The surface this binder covers is mostly helical, a mix of acidic, aliphatic and aromatic side chains on a Costars domain-containing protein. The 70-residue minibinder meets it with two helices. Every structure and binding outcome here comes from computation, and none from measurement.

Target: MTIVSPMWIPKIAPCFPKHIEREMVQVCEVIVEYGRVSKRTGQVAIQFGELFRVYQFISDKVVGMLLRARKHKMVDFEGEMLFQRRDEEVVITLLWTPEQIAAALAK

Starting binder: GREEEMRRLLRIIEFNIRRIRRLRRKIRRAERGSSRRARAYAILYERALRQAIRILFRAIRAFRALAAQQ

## Round 1: position 37

Does Arg37→Val, in the binder's second helix, gain or lose predicted affinity? It loses affinity, so the starting design stays. Arginine packs against target Pro98 and Glu99 and forms a salt bridge with the latter, whereas valine makes no lasting contact. Some first-helix contacts also disappear, including binder Asn16's hydrogen bond to the backbone of target Phe57.

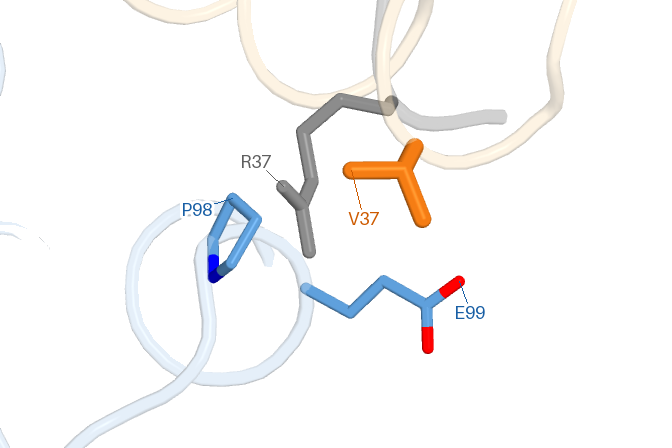
Arg37→Val beside target Pro98 and Glu99, with the old side chain gray, the new one orange and target residues blue. Dashes in these pictures mark polar contacts in a single prediction; the description keeps to bonds found in a majority of the models.

## Round 2: positions 16, 22 and 23

Will Asn16→Met/Arg22→Tyr/Leu23→Ala let the binder engage more strongly? No, it is predicted to engage far less strongly, and the mutations are dropped. In the original first helix, Asn16 bonds to target Phe57, Arg22 to target Glu33 and Tyr34, and Leu23 rests against Glu33. The variant cannot be placed reliably, and no single mutation can be blamed.

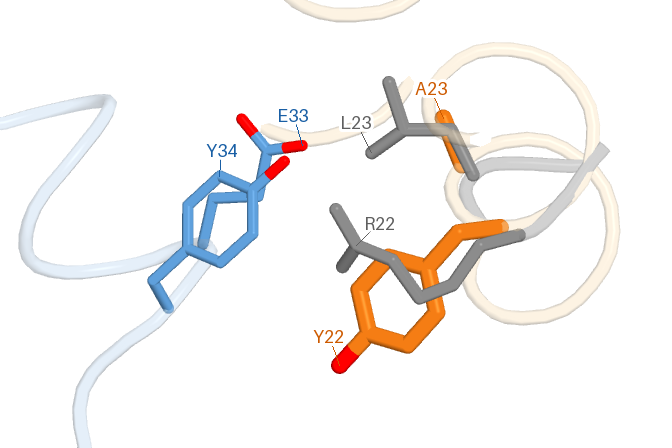
Arg22→Tyr/Leu23→Ala near target Glu33 and Tyr34, with the variant laid onto the earlier pose.

## Round 3: position 19

Would Arg19→Asp strengthen the binder's grip? No, the modelled grip weakens greatly, so arginine stays. From the first helix, it forms a salt bridge with target Glu33 and leans on target Ile58. Aspartate hydrogen-bonds to target Tyr34 but puts a negative charge near Glu33, and that repulsion may explain why the binder shifts.

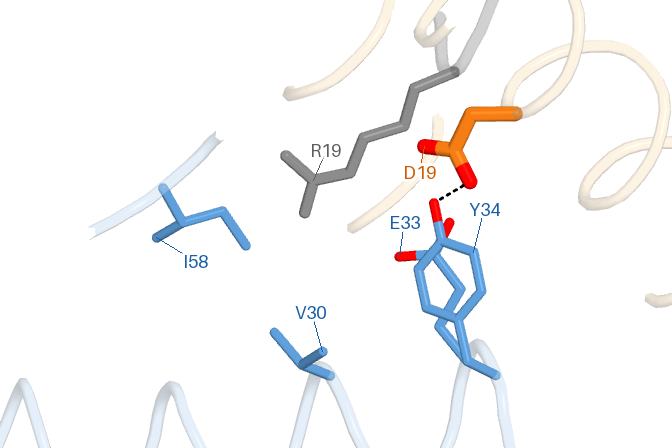
Arg19→Asp among target Val30, Glu33, Tyr34 and Ile58.

## Round 4: position 19 again

With Arg19→Gln, does the binder become less sticky? Yes, far less by prediction, and the mutation is discarded. Glutamine hydrogen-bonds to target Glu33 and Tyr34, but the salt bridges from binder positions 19 and 22 both vanish. Since a neutral replacement also fares badly, positive charge probably matters here.

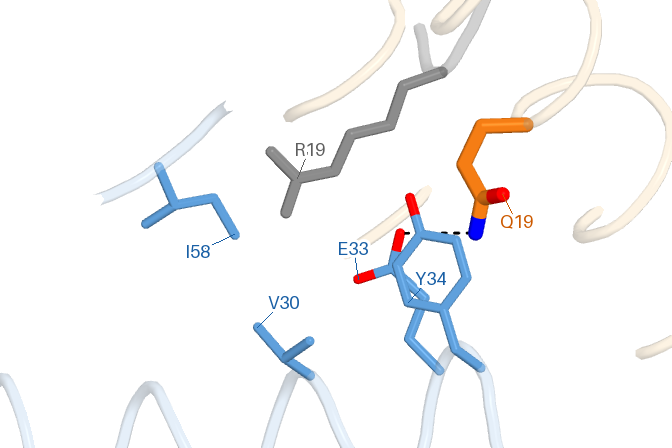
Arg19→Gln among target Val30, Glu33, Tyr34 and Ile58.

## Round 5: position 48

Would Ala48→Leu make the binder better? Probably, yes: predicted binding improves, making this the best design so far. Alanine, in the second helix, only grazes target Glu33. Leucine reaches target Glu29, Val30 and Glu33, apparently filling spare room. Even glutamates offer carbon atoms to pack against.

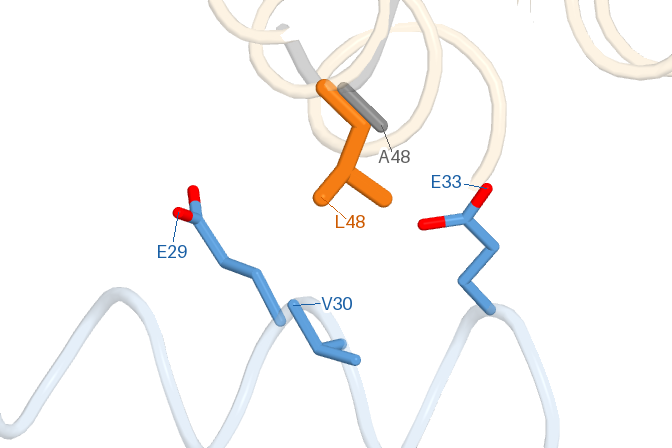
Ala48→Leu beside target Glu29, Val30 and Glu33.

## Round 6: position 47

Does adding Arg47→Asn improve binding? Yes, it is a predicted improvement and is carried forward. A hydrogen bond replaces the salt bridge to target Glu29, while contact with target Leu105 remains. Nearby, binder Leu44 trades target Pro98 and Ala102 for Glu29. These contacts do not clearly explain the gain.

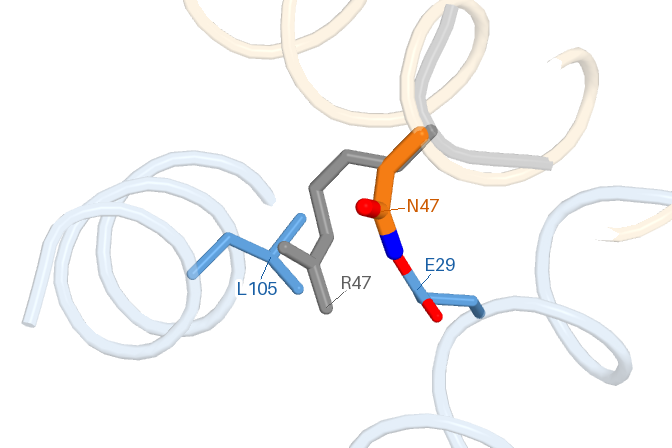
Arg47→Asn beside target Glu29 and Leu105.

## Round 7: positions 37, 44 and 51

Does Arg37→Thr/Leu44→Met/Gln51→Ser gain or lose affinity? Neither: computed affinity roughly matches the best design so far, which stays. Threonine replaces the salt bridge to target Glu99 with a hydrogen bond. Methionine keeps target Val32 and Ile101 but swaps Glu29 for Pro98, and serine gives up hydrogen bonds to target Gln26 and Glu29. The effects may be small or may cancel.

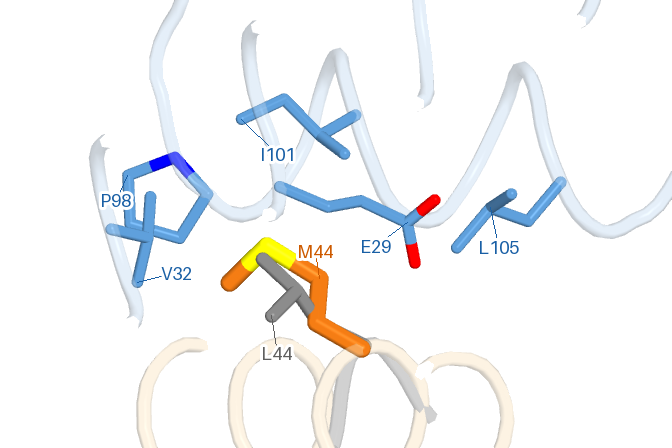
Leu44→Met among target Glu29, Val32, Pro98, Ile101 and Leu105.

## Round 8: leucine at position 37

Will Arg37→Leu let the binder engage more strongly? No, weaker engagement is predicted, and it is set aside. Leucine still touches target Pro98 but loses Glu99, suggesting that nonpolar packing alone cannot replace a polar link to that glutamate.

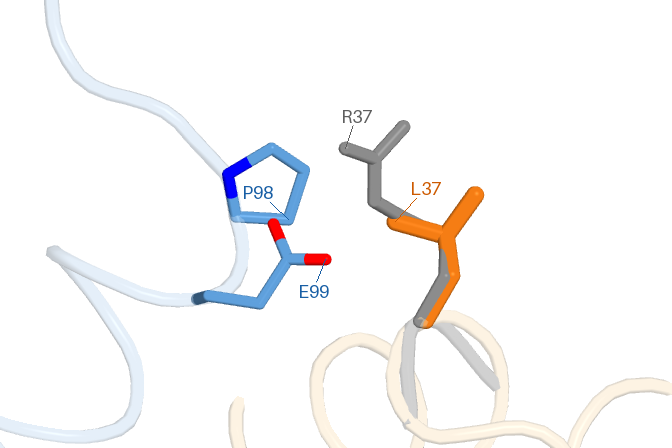
Arg37→Leu beside target Pro98 and Glu99.

## Round 9: glycine at position 37

Would Arg37→Gly strengthen the grip? No, the expected grip is much weaker, so arginine remains. Glycine hardly reaches target Glu99, losing both the salt bridge and the packing against target Pro98. Its flexibility may also destabilize the second helix.

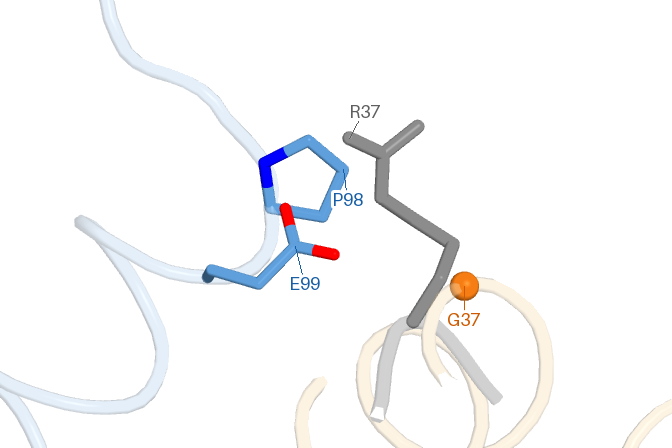
Arg37→Gly beside target Pro98 and Glu99.

## Round 10: position 22

With Arg22→Asn, does the binder become less sticky? No, it is modelled as about equally sticky, and the mutation is not adopted. Arginine pairs with target Glu33 and bonds to and packs against target Tyr34, while asparagine holds no stable contact. Those interactions seem dispensable, perhaps because binder Arg19 still pairs with Glu33.

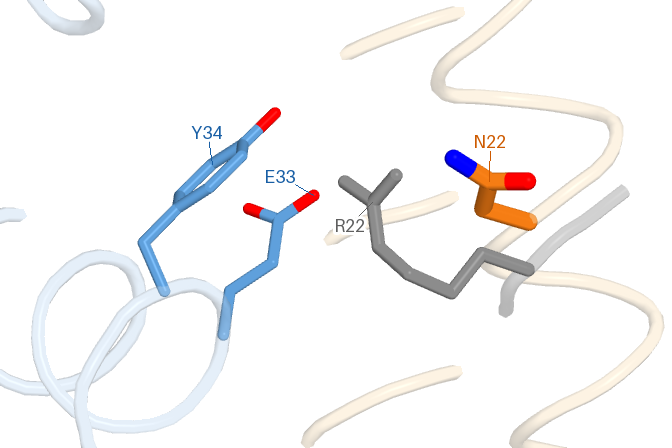
Arg22→Asn near target Glu33 and Tyr34.

## Round 11: positions 11, 26 and 40

Would Arg11→Tyr/Lys26→Gln/Ala40→Glu make the binder better? Probably not: it looks far worse in prediction and is dropped. Binder position 11 loses a faint touch on target Phe57, and position 26 exchanges one on target Glu33 for a hydrogen bond to the backbone of target Gly35. Binder Ala40 sits against target Pro98 and Glu99, so glutamate there brings like charges together. The binder shifts and its Arg37 loses the salt bridge. Repulsion is a plausible cause, though it is not tested alone.

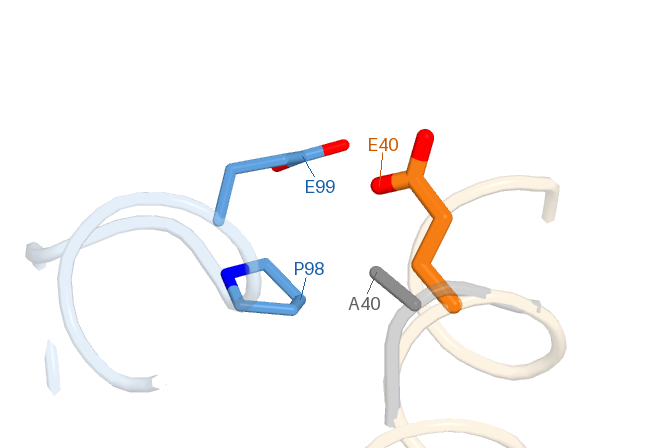
Ala40→Glu near target Pro98 and Glu99, with the old binder laid onto the new pose.

## Round 12: position 41

Does Tyr41→Leu represent an improvement? No, predicted binding is about the same, and tyrosine stays. Leucine keeps contact with target Pro98 but not Val32. Binder Arg37 exchanges its salt bridge to target Glu99 for a backbone hydrogen bond, hinting that other polar links can serve there.

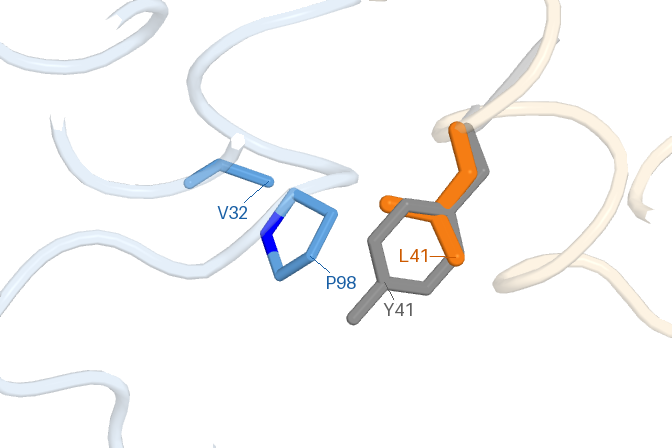
Tyr41→Leu beside target Val32 and Pro98.

## Round 13: positions 15, 23 and 40

Does Phe15→Tyr/Leu23→Arg/Ala40→Val gain or lose affinity? It loses a great deal of predicted affinity and is discarded. Beforehand, Phe15 nestles against target Tyr34, Val54 and Phe57, Leu23 against target Glu33, and Ala40 against target Pro98 and Glu99. A buried hydroxyl or extra bulk could disturb that fit, but without a trustworthy model of the complex the cause remains open.

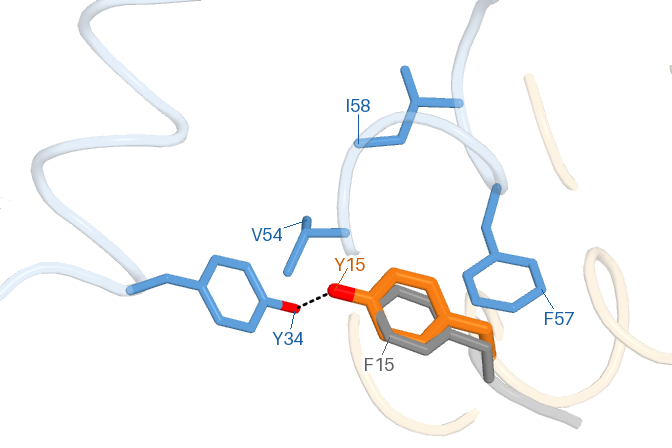
Phe15→Tyr with target Tyr34, Val54, Phe57 and Ile58.

## Round 14: positions 8, 12 and 44

Will Arg8→Phe/Ile12→Lys/Leu44→Ile let the binder engage more strongly? Yes, stronger engagement is predicted, and this becomes the best design so far. In the first helix, Phe8 meets target Gln56 and Phe57 where arginine had no regular partner, and Lys12 keeps isoleucine's contact with Phe57. Binder Ile44 retains target Glu29, Val32 and Ile101 and adds Pro98. Broader packing by both helices may explain the gain, but the credit belongs to the set.

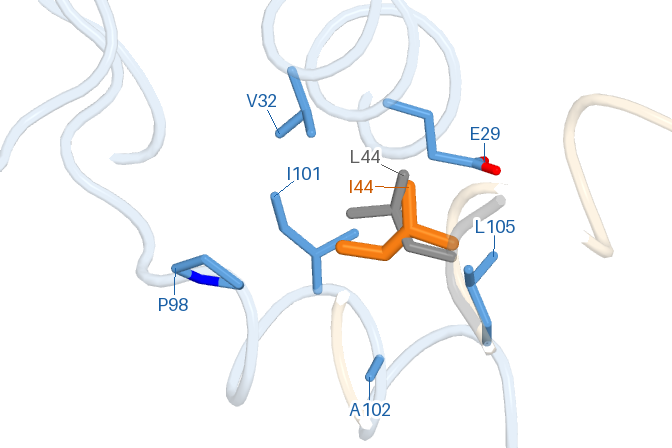
Leu44→Ile among target Glu29, Val32, Pro98, Ile101, Ala102 and Leu105.

## Round 15: positions 23, 44 and 45

Would Leu23→Asn/Ile44→Val/Tyr45→Pro strengthen the grip? No, the computed grip weakens, and the mutations are left behind. Asparagine hydrogen-bonds to target Glu33 where leucine packed, the shorter valine loses target Pro98 and Ile101, and proline loses tyrosine's contact with target Val32. Proline may also distort the second helix, though the effects cannot be separated.

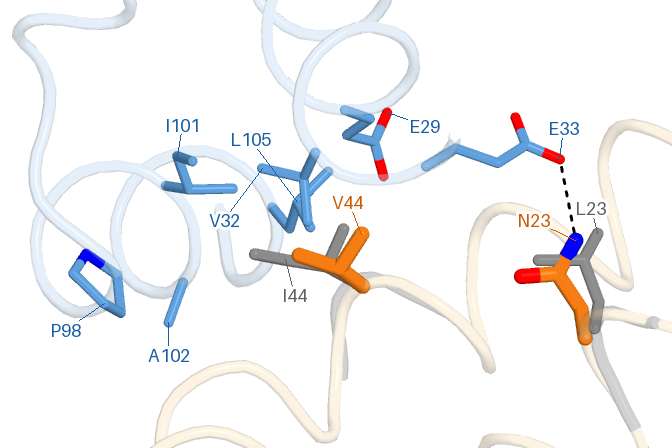
Leu23→Asn/Ile44→Val with target residues including Glu29, Val32, Glu33, Pro98 and Ile101.

## Round 16: position 48 again

With Leu48→Lys, does the binder become less sticky? No, it is predicted to be about as sticky, and leucine stays. Lysine preserves the packing against target Glu29 and Glu33 and adds a salt bridge to Glu29, while binder Gln51 loses its hydrogen bond to that residue. Reach seems to matter more here than charge.

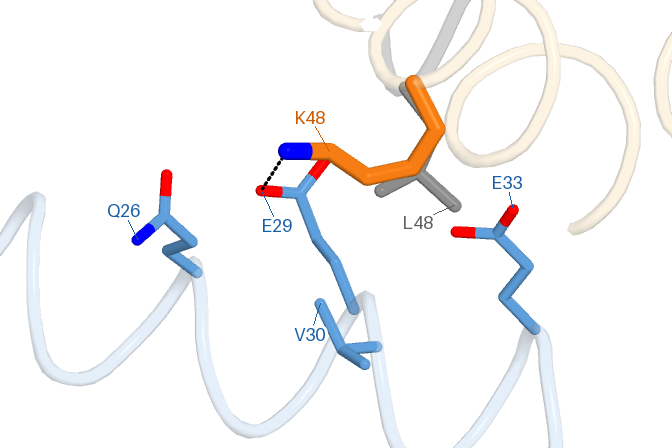
Leu48→Lys among target Gln26, Glu29, Val30 and Glu33.

## What this target wants

The best design overall carries Arg8→Phe/Ile12→Lys/Leu44→Ile/Arg47→Asn/Ala48→Leu. It is predicted to bind far better than the start, with a confidently modelled interface.

Final binder: GREEEMRFLLRKIEFNIRRIRRLRRKIRRAERGSSRRARAYAIIYENLLRQAIRILFRAIRAFRALAAQQ

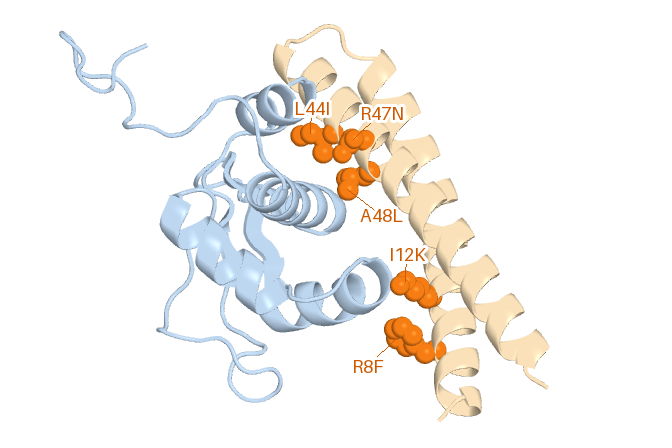
The final complex, with the target pale blue, the binder pale orange and side chains that differ from the start as orange spheres.

On the binder's first helix, the predictions favor arginine at position 19, facing target Glu33. They also favor packing around target Phe57, supplied in part by binder Phe8 and Phe15, although neither is tested alone.

On the second helix, they favor a polar link from position 37 to target Glu99, asparagine over arginine at 47, and a side chain at 48 long enough to lie against target Glu29 and Glu33. Grouped mutations tentatively support a small residue at binder position 40 and a nonpolar one larger than valine at 44. Binder positions 22 and 41 each tolerate the replacement tried alone.

The predictions argue against removing the positive charge at binder position 19 or placing glycine or an aliphatic residue at 37. Less certainly, they also disfavor an acidic side chain beside target Glu99 and a proline within the binder's second helix.